The target is a bacterial CENP-V/GFA domain-containing protein, and the starting design is a helical minibinder of 72 residues.

Target sequence: MSEIHGACRCGAVRYTLALDALPRTYACHCRDCQTWSGSAFSLQFILPEAALSVSGPLAVYELTTPSGSQSIQRMCPICHTRIYNSNSARPGMLVVRAGTLDRSDELEAVAHIWVKRKQPWLRLPEDVPAWGEAAPAADLMQALAPR

Starting binder sequence: GDDLSEEEFEEALMQMMMWIMYYNNNSDDGDDEKVEKLIEYLAKKDPDELREIVKKYRKDDNFKDLLKELLQ

Folding the sequences together gives this model.
Amino acid sequence: MSEIHGACRCGAVRYTLALDALPRTYACHCRDCQTWSGSAFSLQFILPEAALSVSGPLAVYELTTPSGSQSIQRMCPICHTRIYNSNSARPGMLVVRAGTLDRSDELEAVAHIWVKRKQPWLRLPEDVPAWGEAAPAADLMQALAPR
Amino acid sequence: GDDLSEEEFEEALMQMMMWIMYYNNNSDDGDDEKVEKLIEYLAKKDPDELREIVKKYRKDDNFKDLLKELLQ
């Protein structure tokens, strides 16, 4: 079983995923994800916490969301690359920044969420599902499931 | 009692399906096709039926046994 690896921009933080294939990813177009990524959207994948092994130091940024949950962002303390986030409302689930994978040029985006906030110049593929806000959990997870 | 808000249901369903999706990566059984079929089956179920499955998942300290039952 080959391992999947990723890192921050400077290399001080590296990680390994306990997966046998690259994860499928989705794009979140909400305004928070635009701000967090400094981009038109955040390309990300869902991962159980137990599947992530990190070496190197991680800085933490915490905030309370409007719904009252705790959002926790983890990043390299040196170059400030954001690696993943978690939320107290979803224990054990990580959302990982897909662009930090070593093989990020091989990734597939299989879904788009919060497209009502999508930057207007961006054109989405016709054959990839998209939702105006959050996707129903069943639909998003089906899109992300391996085939 | 045990009723879930819409938000709690969606979050729990996502967590349950995440665990199912990654079952084979943590298992020597190699049941990729069964996992794919289970995810597809759950995605097509009526929301009321999904709520009952999710309630069972949240209460079942033996989640592995529930998962094996669903994968048959």
């Amino acid at each position: 079983m080959s391992e999947i690896h990723g890192a921050c921009r400077c290399g001080a933080v590296r990680y390994t995923l306990a997966l046998d294939a690259l994860p499928r990813t989705y794009a979140c177009h909400c305004r928070d994800c635009q701000t967090w990524s400094g981009s038109a959207f955040s390309l990300q994948f869902i991962l159980p916490e137990a599947a992530l092994s990190v070496s190197g130091p991680l800085a933490v940024y915490e905030l309370t969301t409007p719904s009252g949950s705790q959002s926790i962002q983890r990043m390299c303390p040196i170059c400030h690359t954001r690696i993943y986030n978690s939320n107290s409302a979803r224990p054990g689930m990580l959302v990982v920044r897909a662009g930090t994978l070593d093989r990020s040029d091989e990734l597939e985006a299989v879904a788009h969420i919060w497209v009502k906030r999508k930057q207007p110049w961006l054109r989405l593929p016709e054959d990839v599902p998209a939702w105006g806000e959050a996707a129903p959990a069943a639909d998003l997870m089906q899109a992300l499931a391996p085939r | 009692g045990d009723d879930l808000s819409e938000e709690e249901f969606e979050e729990a369903l996502m967590q349950m399906m995440m665990w199912i999706m990654y079952y084979n990566n943590n298992s020597d059984d190699g049941d990729d096709e069964k996992v794919e079929k289970l995810i597809e089956y759950l995605a097509k179920k009526d929301p009321d039926e999904l709520r009952e499955i999710v309630k069972k998942y949240r209460k079942d300290d033996n989640f592995k046994d529930l998962l094996k039952e669903l994968l048959q």

Nothing here is measured in a lab: the structures are modelled, and every effect is judged from a computed assessment of the interface.

The binder's first helix lays Leu13, Met14, Met17, Met18, Met21 and Tyr22 across a largely nonpolar target surface, formed by Ile46 to Pro48, Met93 and the helix running from Ala137 to Leu144. At one end, binder Glu10, Glu11 and Gln15 meet target Ala137, Arg90 and Pro91, and at the other, binder Asn25 rests on target Leu19. The second helix sets Glu36, Ile39 and Ala43 against the target's C-terminal stretch. Each design is built from and compared with the best so far, called the reference, and every swap is in the binder.

Binding after E10R, Q15F and N25A is predicted to be much weaker. The model cannot place this binder with confidence. Glu10 and Gln15 hydrogen-bond to the target backbone in the reference, and phenylalanine cannot do so, while arginine reverses a charge. Any of the three swaps could be responsible.

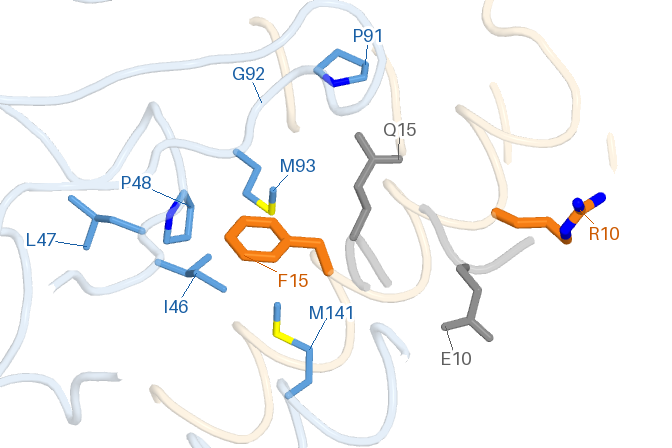
Q15F and E10R near target Pro91, Met93 and Met141, with old side chains in gray, new ones in orange and target residues in blue. Only one of the repeated predictions is pictured each time, with dashes for its possible hydrogen bonds; only those that persist from model to model count as bonds in the text.

In the model, E10D, N25I and E36F appear to compromise binding severely. No reliable complex emerges. Aspartate may be too short for Glu10's bond to the backbone of target Ala137, and phenylalanine removes an acid beside target Arg147, but these effects cannot be separated from that of N25I.

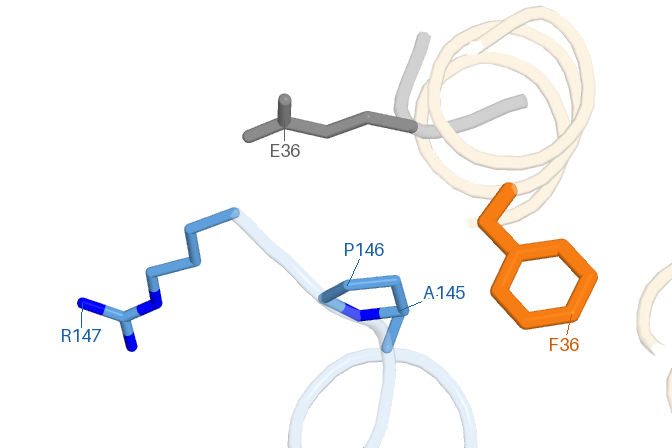
E36F, laid onto the earlier design's pose, beside target Pro146 and Arg147.

Adding E40D to the binder should make binding tighter. Glu40 only grazes target Gln142, whereas Asp40 hydrogen-bonds to it and forms a salt bridge with target Arg147. The charge is unchanged, so the gain probably comes from geometry: the shorter side chain holds its carboxylate within reach of both partners. This design becomes the reference.

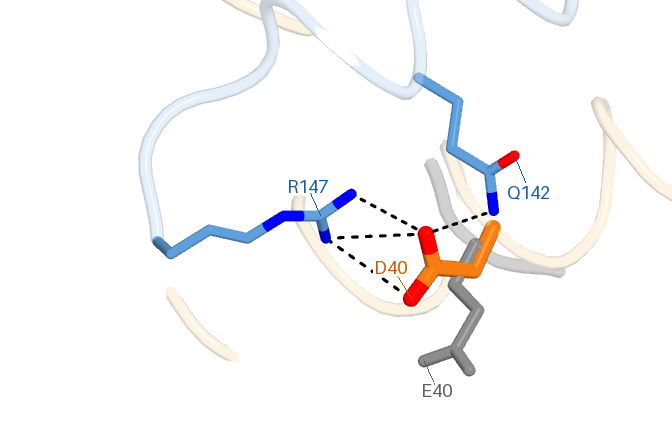
E40D with target Gln142 and Arg147.

Predicted binding after S5N, Q15K and N25Q is far weaker. Position 5 makes no lasting contact before or after. Lys15 keeps the bond to the backbone of target Pro91 but no longer lies against target Arg90, whose positive charge may repel it. Gln25 trades the reference's bond to the backbone of target Ala18 for one to that of Asp20, and leans on target Leu19.

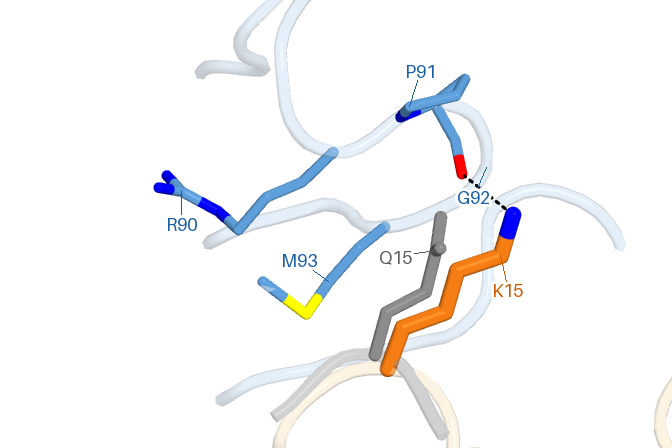
Q15K beside target Arg90, Pro91 and Met93.

By the calculation, M18Y, D40N and A43V appear to damage binding badly. The binder's placement becomes uncertain. Met18 normally nestles among target Ile46, Pro48 and Met93, where a rigid ring may not fit. Asparagine also lacks the charge for Asp40's salt bridge, and valine adds bulk where Ala43 meets the target helix.

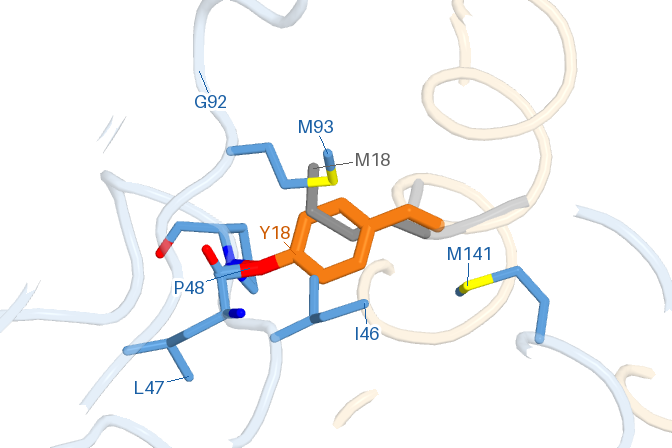
M18Y among target Ile46, Pro48, Met93 and Met141.

Adding N25Q alone should leave binding about the same. The bond to the backbone of target Ala18 disappears, and Gln25 merely brushes Ala18 and Leu19 of the target. That bond therefore seems dispensable, and the reference stays as it is.

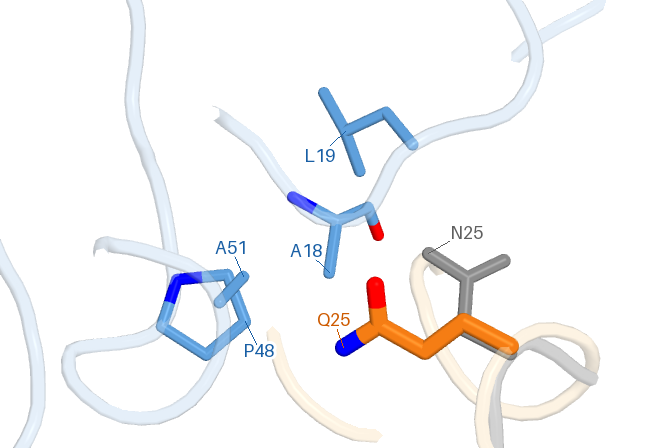
N25Q near target Ala18 and Leu19.

Binding after Q15K alone is computed to be much weaker. Gln15's contacts with target Arg90 and Pro91 give way to a complex the model cannot resolve. This swap is enough to account for the drop seen with S5N and N25Q. A neutral amide probably suits the spot because it can bond to backbone without bringing a positive charge next to Arg90.

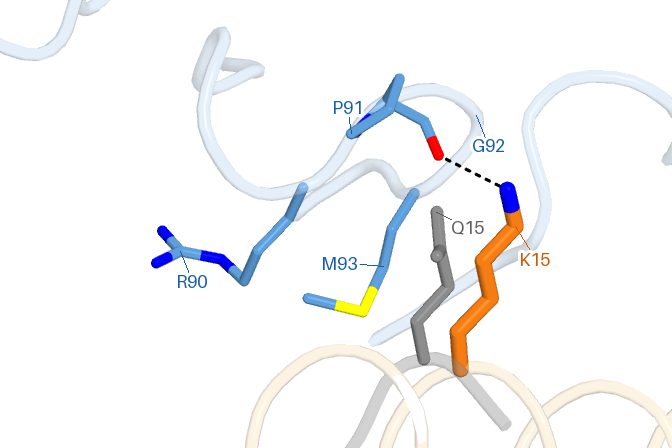
Q15K alongside target Arg90, Pro91 and Gly92.

In the prediction, N24G, N25Q and E36G appear to be roughly neutral. Position 24 stays off the interface, Gln25 makes only glancing contacts, and Gly36 gives up Glu36's salt bridge to target Arg147. Binder Tyr22 loses its bond to target Ile46 and its contact with Leu47 but reaches Ala51, while binder Asp32 and Val35 settle against target Pro146. Gains may offset losses here, and the reference is retained.

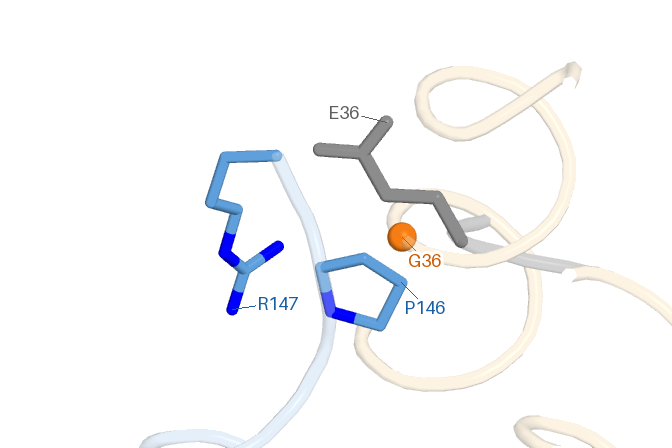
E36G beside target Pro146 and Arg147.

Adding E10Q, E11D and W19M should tighten binding. Gln10 keeps the bond to the backbone of target Ala137, and Asp11 keeps the salt bridge to target Arg90. Binder Met19 only skims target Pro48, where the tryptophan rested, and binder Gln15 loses contact with Arg90. These contacts do not explain the gain, and no single swap can be credited. All three enter the reference.

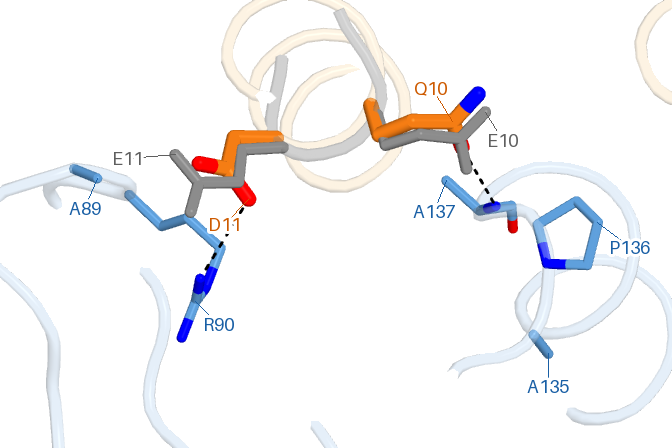
E11D and E10Q near target Arg90, Pro136 and Ala137.

Binding after D65E is expected to be about the same. This position, in the binder's fourth helix, has no stable contact with the target as either acid. The swap is not carried forward.

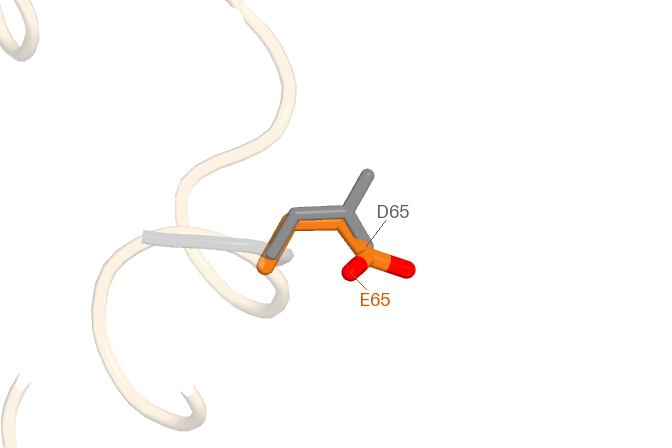
D65E, with no target residue close enough to be drawn.

As modelled, Q15K, I39H and L66F appear to weaken binding sharply. No trustworthy docking remains. Lys15 has already caused such a drop by itself, so little can be learned about placing histidine where Ile39 meets target Gln142 and Ala145, or about position 66, away from the interface.

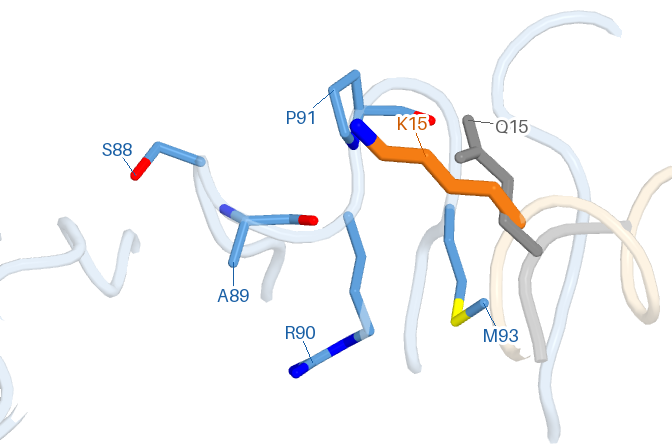
Q15K, laid onto the earlier design's pose, near target Arg90 and Pro91.

Adding Q10I, M14H and A43G should make binding far weaker. The model finds no convincing arrangement. Isoleucine cannot make Gln10's side-chain hydrogen bond, and histidine puts a polar ring where Met14 fits between target Met93, Ala137 and Met141. Glycine removes Ala43's methyl contact and may loosen the helix.

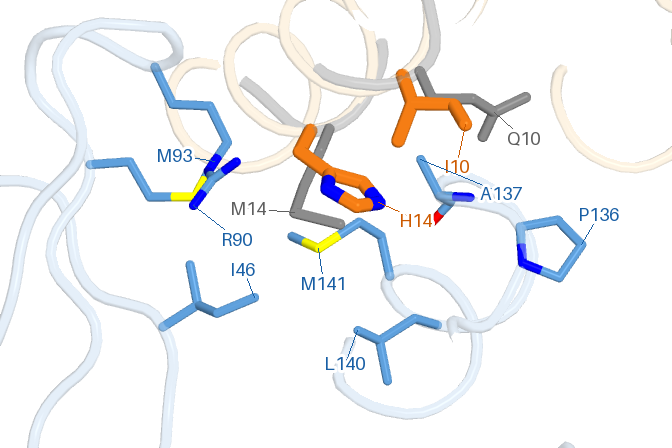
M14H and Q10I, laid onto the earlier design's pose, near target Met93, Ala137 and Met141.

Predicted binding after L13I, M17D and E36K is much weaker. The binding mode is left undefined. Aspartate brings a charge to where Met17 covers target Ala138 and Met141, which is likely to be costly. Lysine also replaces an attraction to target Arg147 with a potential repulsion, and isoleucine reshapes Leu13's contact with target Ala137 and Ala138.

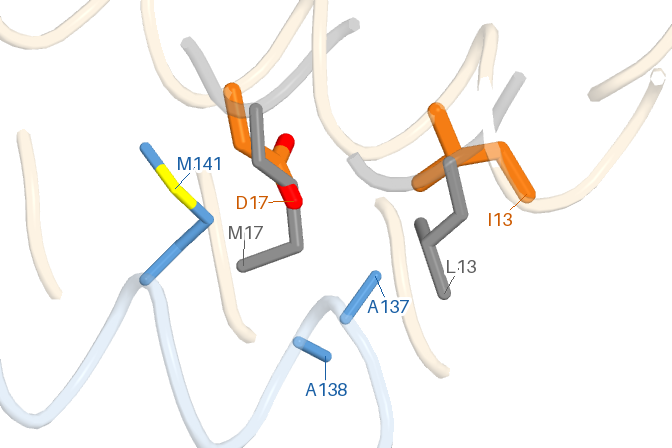
M17D and L13I against target Ala137, Ala138 and Met141.

According to the model, L13I, M19L and Y22R appear to undermine binding heavily. The complex is too uncertain to read. Tyr22 is the plausible suspect, since it spans target Leu19 and Ile46 to Pro48 and bonds to the Ile46 backbone, while arginine offers a charge and no ring. The two milder swaps may still contribute.

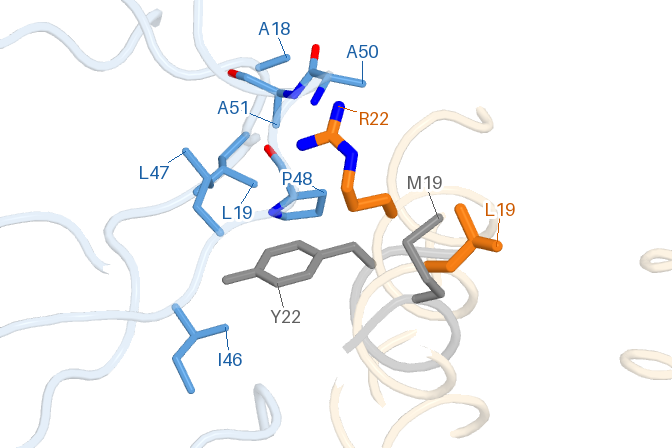
Y22R and M19L, laid onto the earlier design's pose, near target Leu19, Ile46 and Pro48.

Adding M14Q, M18G and E36D should weaken binding greatly. The binder finds no dependable position. Both methionines normally touch target Met93, so making one polar and removing the other's side chain probably hollows out the nonpolar center. Asp36 keeps its charge but has less reach toward target Arg147.

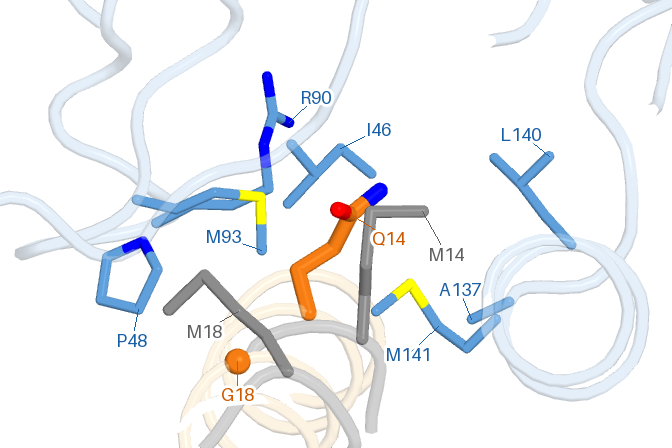
M14Q and M18G, laid onto the earlier design's pose, near target Ile46, Met93 and Met141.

Binding after E7D, M14L and Y22R is predicted to be far weaker. Again the model cannot settle on a complex. Arginine displaces Tyr22 once more, shortening Glu7 may break its hydrogen bond to target Ser67, and leucine is branched where Met14 is slender. Whether Leu14 alone would be tolerated remains open.

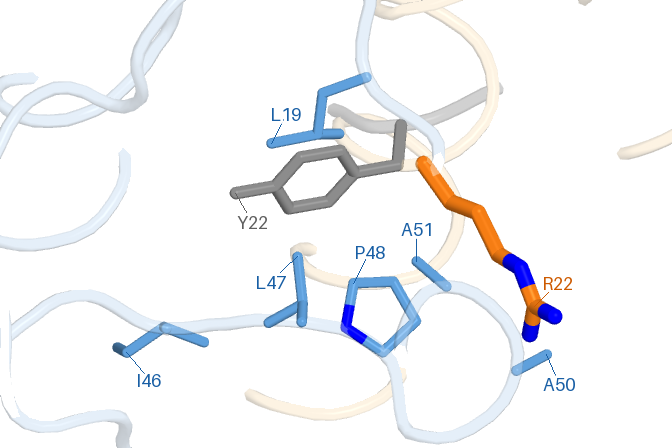
Y22R, laid onto the earlier design's pose, by target Leu19, Ile46 and Pro48.

Computationally, D11H, M18R and N25L appear to compromise binding severely. No clear interface survives. Histidine removes the acid paired with target Arg90, arginine brings a charge into Met18's nonpolar site, and leucine cannot bond to target Ala18 as Asn25 does. Arg18 looks the most disruptive, though it is not isolated.

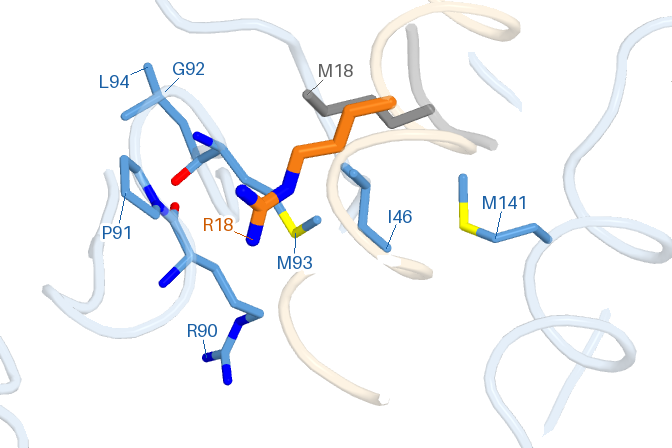
M18R, laid onto the earlier design's pose, among target Ile46, Met93 and Met141.

Adding Q10L, Y22K and E36K should make binding much weaker. The model's placement is again unreliable. Leucine forfeits Gln10's bond to target Ala137, one lysine replaces Tyr22's broad aromatic contact, and the other faces the like charge of target Arg147. The blame cannot be divided among them.

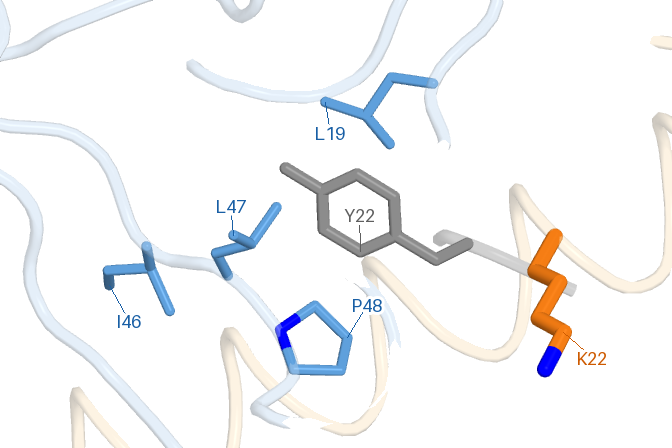
Y22K near target Leu19, Ile46, Leu47 and Pro48.

Predicted binding after N25Q, G30Y and V35I is stronger. Gln25 stays against target Leu19 and moves its backbone bond from target Ala18 to Asp20, while binder Tyr22 loses contact with target Leu47. Neither Tyr30 nor Ile35 engages the target steadily. Since N25Q alone was neutral on an earlier reference, those two may help by steadying the binder's fold, but the contacts do not settle this. All three swaps are kept.

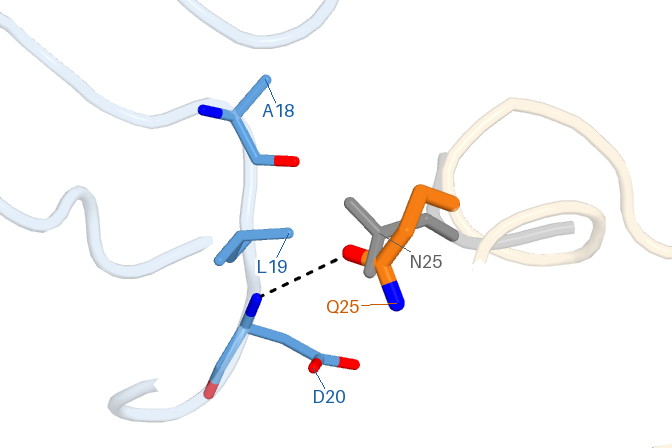
N25Q beside target Ala18, Leu19 and Asp20.

This last design is the best overall. It carries E10Q, E11D, W19M, N25Q, G30Y, V35I and E40D, has a confidently modelled interface, and is predicted to bind far better than the starting design.

Final binder sequence: GDDLSEEEFQDALMQMMMMIMYYNQNSDDYDDEKIEKLIDYLAKKDPDELREIVKKYRKDDNFKDLLKELLQ

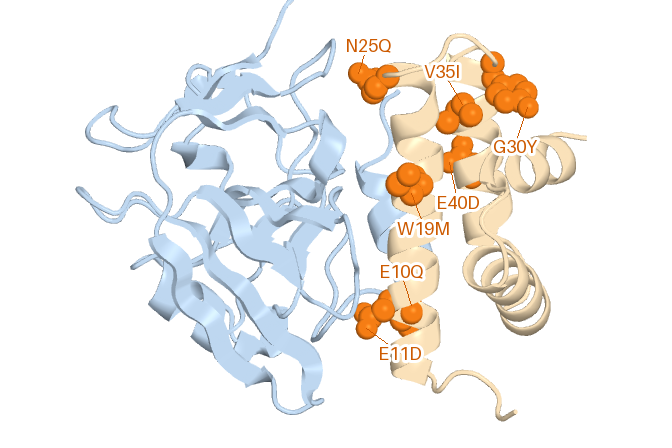
The whole final complex, with the target in pale blue, the binder in pale orange and side chains that differ from the start as orange spheres.

For this target, the predictions favor a nonpolar helix face, with Met14, Met17, Met18 and Met21 covering the surface around target Ile46, Met93 and Met141. Binder Tyr22 adds an aromatic contact and a backbone bond, while Leu13, Ile39 and the small Ala43 fit along the target's C-terminal helix. The evidence for this core comes from modelled contacts and combined swaps, so no single residue in it is shown to be indispensable.

Around the core, the predictions favor neutral amides at binder positions 10, 15 and 25 that bond to target backbone, and acids facing the target's arginines: position 11 for Arg90 and, most clearly, a short aspartate at 40 for Arg147 and Gln142. The acid at 36 appears more expendable. They disfavor lysine at 15 and, less conclusively, charged or polar replacements in the core, a ring or glycine at 18, and positive charge near Arg147.